# A nanobody on the helical face of a Tahibacter monooxygenase family protein

The surface this nanobody covers is mostly helical, formed by two stretches of the target chain that mix nonpolar side chains with polar and charged ones. The target is an antibiotic biosynthesis monooxygenase family protein from Tahibacter, or possibly one domain of it. All structures and outcomes here come from computed predictions, not from measurements.

Target sequence: MSADGEIHITIWEFQVPEEHREAFEKHYGPNGTWAALFRRGEGHLGTSLLRNTDAPGRYFTIDRWQSESHYAAFRQAYATQYQAIDQICEELTAGEHHIGTFIDIQ

Starting nanobody: EVQLVESGGGLVQAGGSLRLSCAASGSISSDGFLGWYRQAPGKQRVVVASIMDGGPPIYSNSVKGRFTISRDNAKNTVYLQMNSLKPEDTAVYYCWLHEGPNDEYWGQGTQVTVSS

Residues are numbered sequentially along each chain, not by an antibody scheme. Each mutant is made from, and compared with, the best design so far, called the reference.

## The CDR loops across the helices

Problem: How would Gly55Ala/Ile58Leu/His98Asp change the nanobody's interaction with the target?

Solution: It is predicted to strengthen it, and this mutant becomes the reference. In CDR2, Gly55 only grazes target Ala36, whereas Ala55 rests on target Thr33. Leu58 keeps the isoleucine's contacts with target Ile85 and Ile88 and adds His27. In CDR3, His98 hydrogen-bonds to the backbone of target Ala77 and lies against Tyr78, while Asp98 instead meets target Gln81 and bonds to it.

Elsewhere, binder Phe33 trades target Leu37 and Arg40 for Ile85, and binder Pro56 and Trp96 gain packing. Closer nonpolar fit may help, but no single change can take the credit.

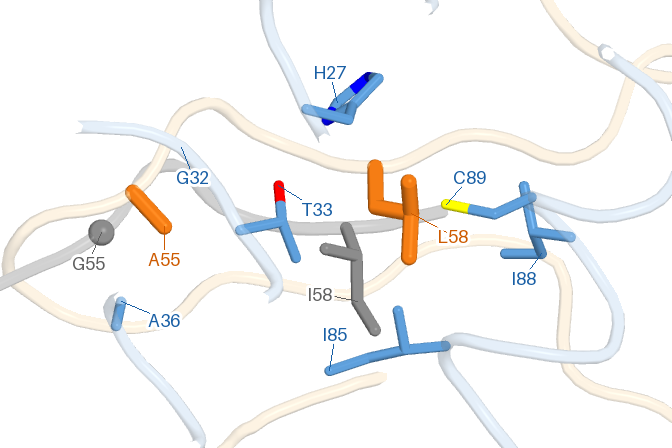
Ile58Leu and Gly55Ala near target His27, Thr33, Ile85 and Ile88, with old side chains gray, new ones orange and target residues blue. In every panel, a dashed line is a polar contact in that particular model; the text goes by what most predictions agree on, which may be fewer bonds.

Problem: Does Ala55Asn/Asn102Leu/Glu104His weaken or strengthen binding to the target?

Solution: It greatly weakens predicted binding, and the reference stays. Before the changes, binder Ala55 sits on target Thr33, binder Glu104 brushes target Thr80, and binder Asn102 has no lasting contact. The mutant cannot be placed reliably. A larger, polar asparagine may fit poorly at position 55, though its effect is not isolated.

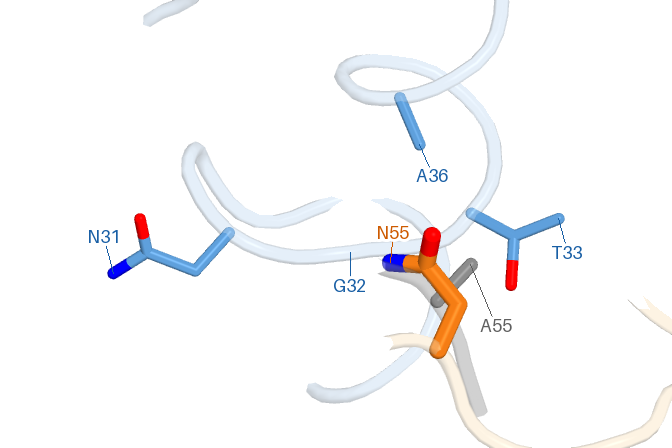
Ala55Asn beside target Asn31, Gly32, Thr33 and Ala36.

Problem: What happens to predicted affinity with Asp31Asn?

Solution: It holds about steady, so the change is not kept. Asp31 in CDR1 scarcely reaches target Arg40, while Asn31 forms a backbone hydrogen bond with it. Neither that bond nor the loss of negative charge makes an evident difference.

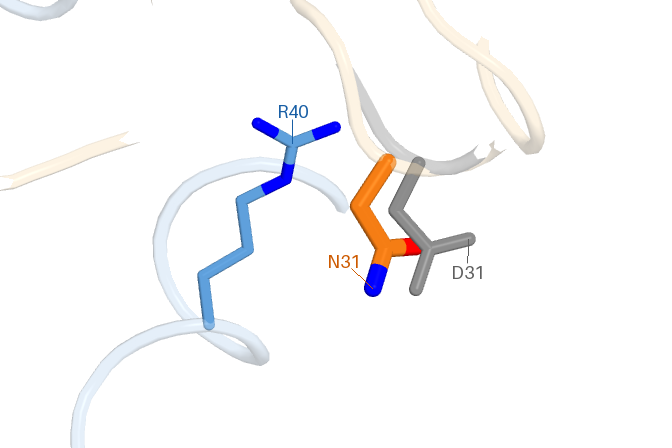
Asp31Asn beside target Arg40.

Problem: How would Phe33Thr/Leu58Asp/Tyr59Trp alter the interaction?

Solution: It is expected to weaken it severely, and the mutant is set aside. In the reference, binder Phe33 lies against target Gln81 and Ile85, binder Leu58 against target His27, Ile85 and Ile88, and binder Tyr59 just skims Ile88. No dependable pose emerges for the mutant. Putting a carboxylate against isoleucines while shrinking another nonpolar contact is plausibly costly, but the effects cannot be separated.

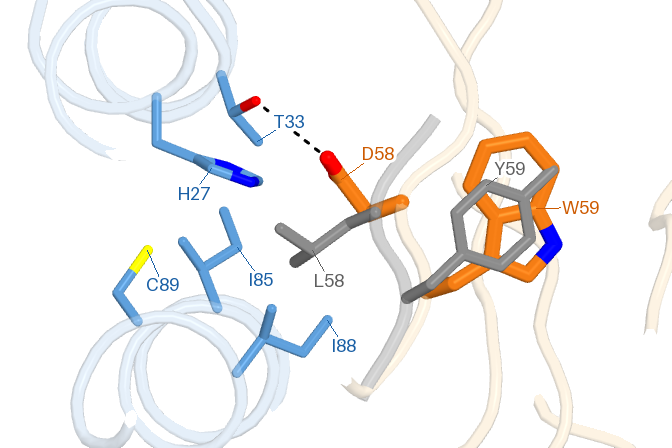
Leu58Asp and Tyr59Trp with target His27, Ile85 and Ile88.

## CDR2 and the neighbouring loops

Problem: Does Ala55His strengthen or weaken binding?

Solution: It sharply weakens modelled binding, so alanine stays. His55 meets target Ala36 in place of Thr33, and the adjacent binder Pro56 loses target Lys26, His27 and Gly32. The ring probably needs more room than the methyl group and lifts this turn off the surface.

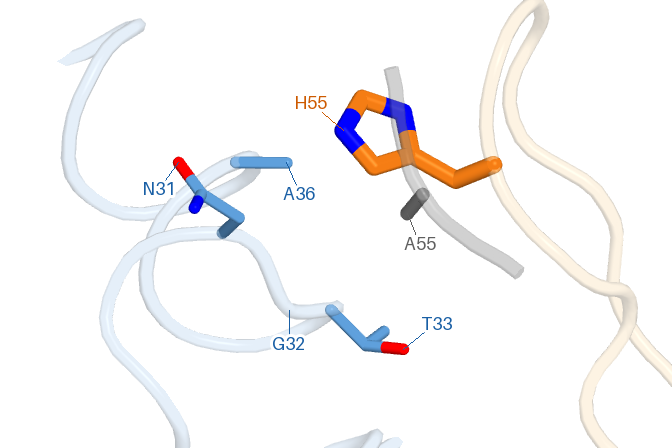
Ala55His next to target Gly32, Thr33 and Ala36.

Problem: What change in predicted affinity results from Phe33His/Trp96Gly/Glu99Trp?

Solution: Predicted affinity falls steeply, and the reference stands. His33 only brushes target Thr33 and Ile85, where phenylalanine presses on Gln81 and Ile85. Gly96 gives up the tryptophan's contacts with target Thr80, Gln81 and Ala84. Trp99 lies against target Arg40, which glutamate hardly reaches.

The nanobody also shifts, gaining contact with target Leu92 and a salt bridge from binder Lys64 to target Glu91, while binder Met52, Ala55 and Pro56 lose contacts. The lost packing seems to outweigh these gains.

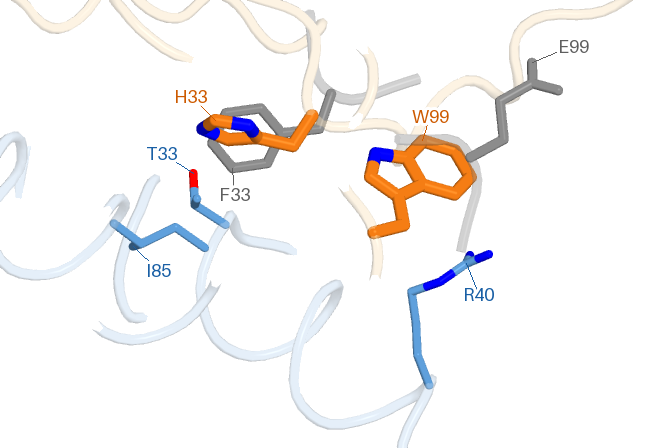
Phe33His and Glu99Trp near target Thr33, Arg40 and Ile85, with the old binder laid onto the new pose.

Problem: How would Met52Tyr change the interaction with the target?

Solution: It is predicted to weaken it, so methionine is retained. Met52 covers target Ala36 and Leu37, but Tyr52 reaches only Ala36. Binder Pro56 also loses target Gly32, and binder Trp96 loses target Ala84. A flexible chain may follow this helix better than a rigid ring.

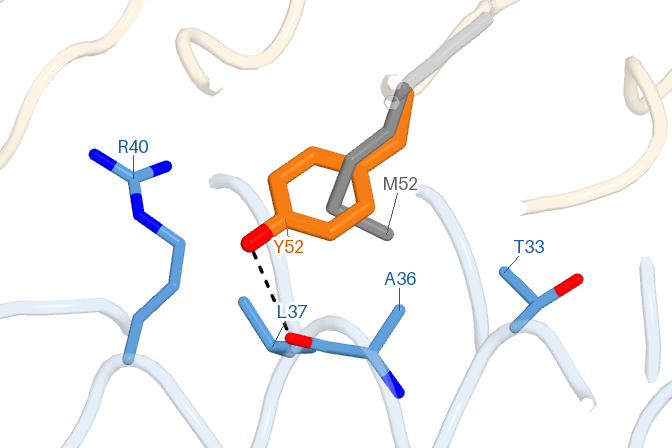
Met52Tyr with target Thr33, Ala36, Leu37 and Arg40.

Problem: Does Ala55Trp weaken or strengthen binding?

Solution: It weakens computed binding drastically and is dropped. Alanine fits against target Thr33, whereas the tryptophan mutant has no trustworthy placement. Together with the histidine result, this suggests too little space for a ring.

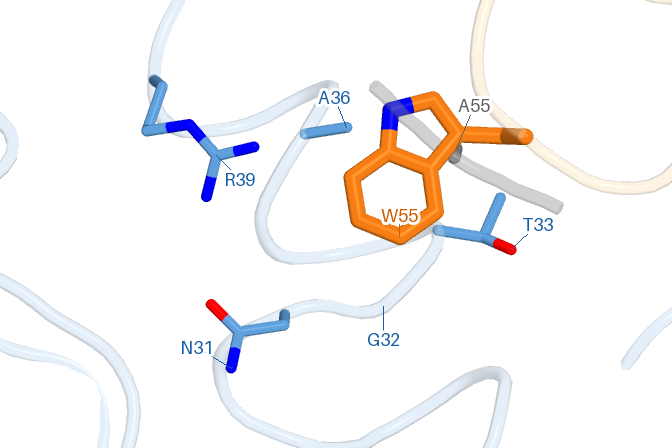
Ala55Trp near target Gly32, Thr33, Ala36 and Arg39.

Problem: How does predicted affinity respond to Asp31Leu/Met52Phe/Asn102Gly?

Solution: It falls, and none of these changes is kept. Leu31 loses the aspartate's faint touch on target Arg40, and binder position 102 has no stable contact before or after. Phe52 lies on target Thr33 and Ala36 instead of Ala36 and Leu37, while binder Phe33 picks up Leu37. A ring at position 52 may again fit less well, although the other changes could contribute.

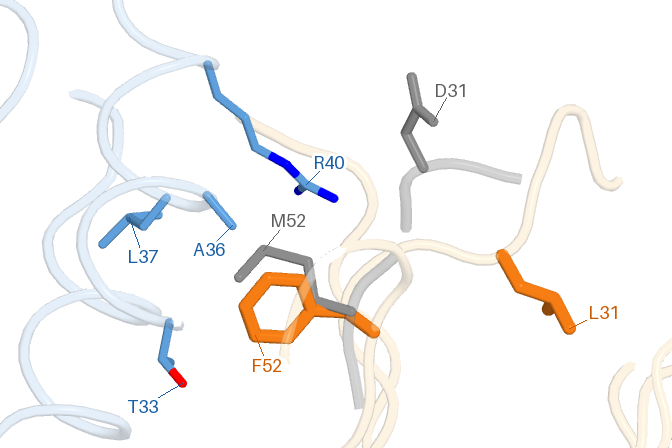
Met52Phe and Asp31Leu with target Thr33, Ala36, Leu37 and Arg40.

Problem: How would Ala55Tyr/Gly100Leu/Asn102Trp affect the interaction?

Solution: It is expected to weaken it greatly, leaving the reference in place. There, binder Ala55 meets target Thr33, binder Gly100 skims target Arg40, Ala77, Tyr78 and Gln81, and binder Asn102 has no regular partner. All three positions gain bulk, and no convincing pose results. Judging from the other rings at position 55, tyrosine alone might be enough to cause this.

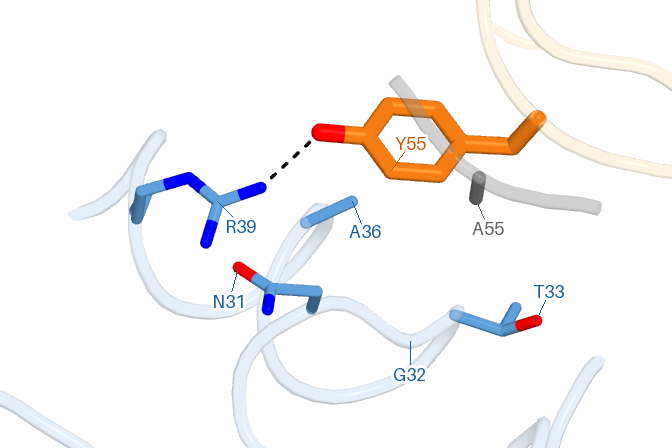
Ala55Tyr near target Gly32, Thr33, Ala36 and Arg39.

Problem: Does Ala55Ser strengthen or weaken binding to the target?

Solution: It weakens predicted binding, though less than the rings do, and alanine remains. Packing on target Thr33 gives way to glancing contact with Gly32, Thr33 and Ala36. Serine adds only a hydroxyl, so the site appears sensitive to polarity as well as size.

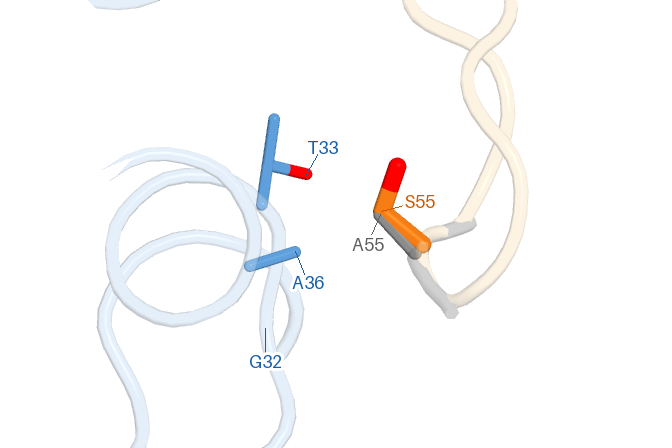
Ala55Ser beside target Gly32, Thr33 and Ala36.

## CDR3 and CDR1 along the target's Gln81 helix

Problem: What happens to predicted affinity with Pro101Tyr?

Solution: It rises greatly, and this mutant becomes the reference. Both residues rest on target Ala77, but Tyr101 adds a hydrogen bond between the two backbones. Proline lacks an amide hydrogen and restricts the chain, so the benefit may come from freeing the backbone as much as from adding an aromatic ring.

Binder Asp31 also settles against target Arg40 and gains hydrogen bonds with target Tyr78 and Gln81, while binder Trp96 loses target Thr80.

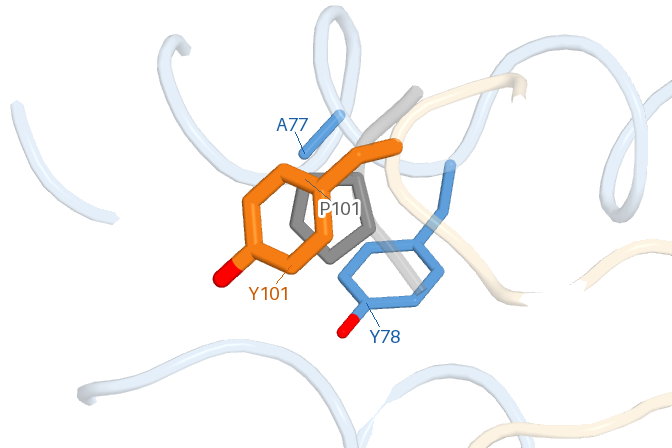
Pro101Tyr beside target Ala77 and Tyr78.

Problem: How would Asp31Asn change the interaction now that Tyr101 is present?

Solution: By prediction it likely wouldn't change it, and aspartate stays. Asn31 keeps the backbone hydrogen bonds to target Arg40 and Gln81 but loses both packing and a hydrogen bond with Tyr78. Binder Ser30 gains a bond to target Arg40 and binder Tyr101 reaches target Tyr78, while binder Asn102 loses bonds to the backbone of target Gln76, Ala77 and Ala79. Gains and losses may roughly cancel.

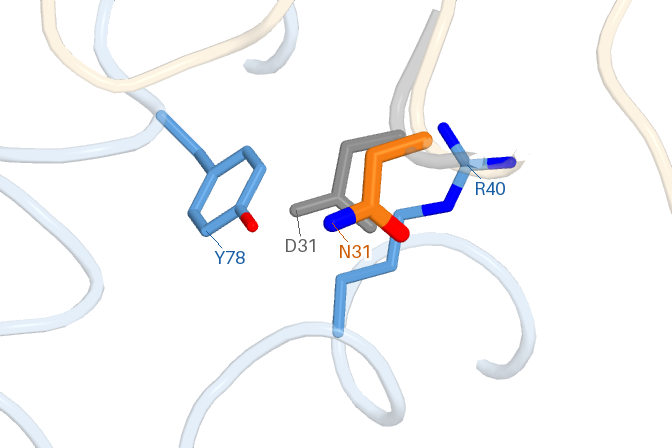
Asp31Asn with target Arg40 and Tyr78.

Problem: Does Phe33Leu weaken or strengthen binding?

Solution: It strengthens modelled binding and is carried into a new reference. Leucine sits against target Gln81 and Ile85 just as phenylalanine does. Binder Ser30 gains a backbone hydrogen bond to target Arg40, and binder Asp98 loses a hydrogen bond to target Gln81. The smaller nonpolar side chain may let CDR1 seat better, but the contacts do not clearly explain the gain.

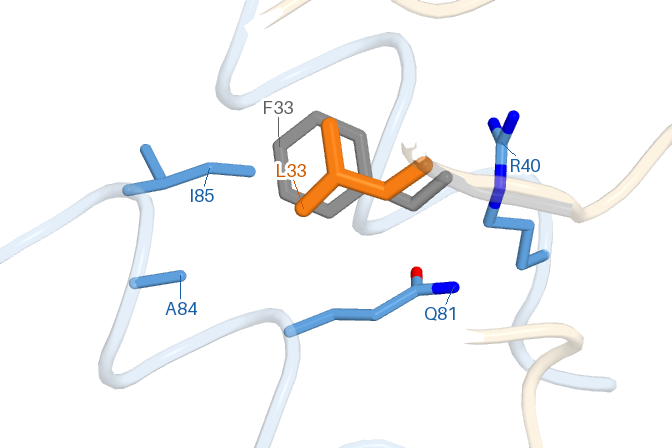
Phe33Leu among target Arg40, Gln81, Ala84 and Ile85.

## Around the target's Arg40

Problem: What change in predicted affinity follows from Ser30Arg?

Solution: Predicted affinity stays about level, so serine is kept. Its backbone hydrogen bond to target Arg40 dwindles to a light touch with Arg30, suggesting that this bond contributes little by itself.

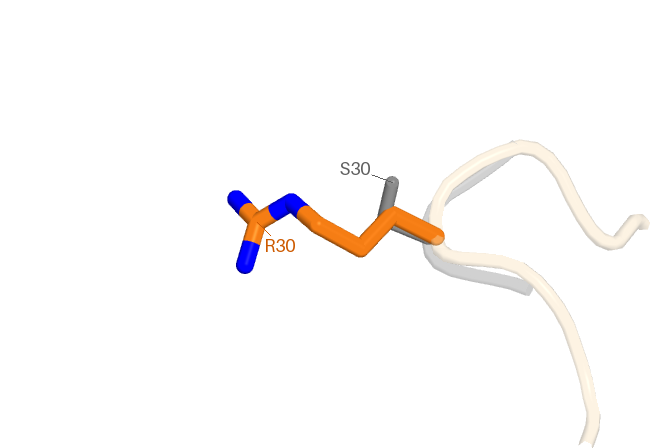
Ser30Arg, with no target residue near enough to be drawn.

Problem: How would Asp53Glu alter the interaction with the target?

Solution: It is expected to leave it much the same, and the reference is unchanged. Either acid only grazes target Ala36 and Arg40. The extra methylene preserves the charge and finds no new partner.

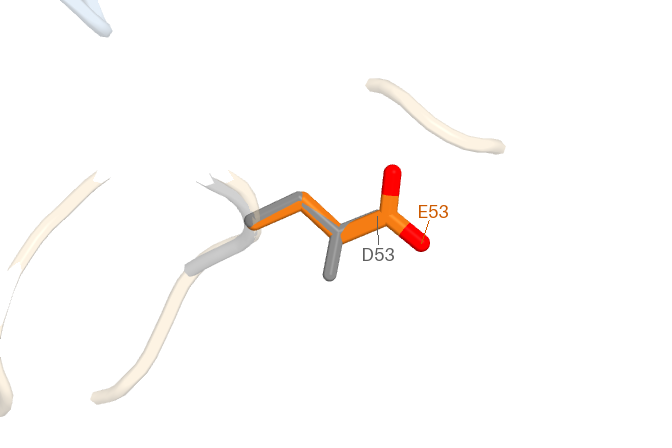
Asp53Glu, with no target residue close enough to appear.

Problem: Does Asp31Ser strengthen or weaken binding?

Solution: Neither; predicted binding is about steady, and aspartate stays. Ser31 loses packing on target Arg40 and Tyr78 and the hydrogen bond to Tyr78, yet retains the backbone bonds to Arg40 and Gln81. As with asparagine, the main chain seems to matter more than the carboxylate.

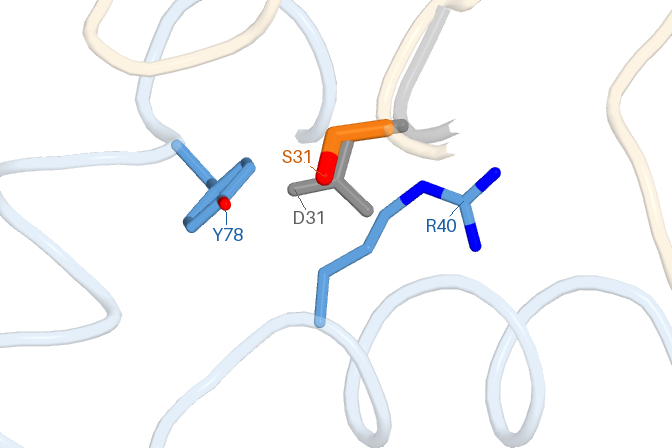
Asp31Ser with target Arg40 and Tyr78.

## The whole interface

The best design carries Phe33Leu/Gly55Ala/Ile58Leu/His98Asp/Pro101Tyr. It is predicted to bind far better than the starting nanobody, and its interface is modelled with confidence.

Final sequence: EVQLVESGGGLVQAGGSLRLSCAASGSISSDGLLGWYRQAPGKQRVVVASIMDGAPPLYSNSVKGRFTISRDNAKNTVYLQMNSLKPEDTAVYYCWLDEGYNDEYWGQGTQVTVSS

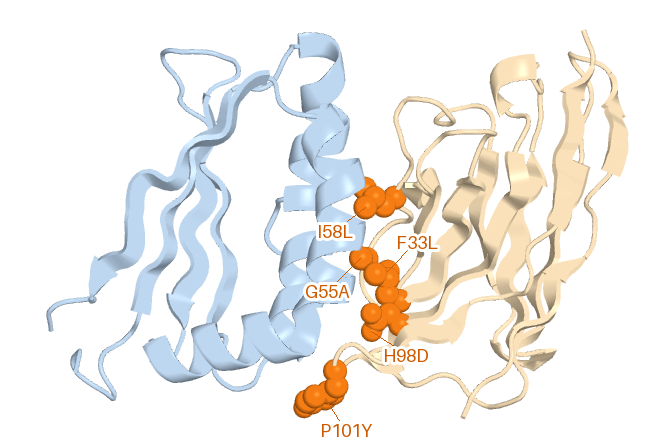
The final complex, with the target pale blue, the binder pale orange and side chains that differ from the start as orange spheres.

The predictions favor compact or flexible nonpolar side chains against these helices. Binder Leu33 and Leu58 share target Ile85, with Leu58 also covering target His27, Ile88 and Cys89. Binder Met52 spans target Ala36, Leu37 and Arg40. Binder Ala55 fits on target Thr33, next to where binder Pro56 meets target Lys26, His27 and Gly32, and binder Trp96 covers target Ala84.

Around this packing, they favor hydrogen bonds, many through the backbone. Tyrosine in place of proline at binder position 101 bonds to target Ala77 and gives the largest predicted gain. Binder Asp98 bonds to target Thr80 and Gln81, binder Asn102 to the target stretch from Gln76 to Thr80, and framework Ser60 and Asn61 to target Glu91. Binder position 31 accepts aspartate, asparagine or serine, and positions 30 and 53 tolerate the changes tried.

What the predictions most clearly disfavor is added bulk or polarity at binder position 55, followed by an aromatic ring at 52. Polar residues at 33, a charge at 58 and removal of the Trp96 side chain also look risky, though these appear only alongside other changes.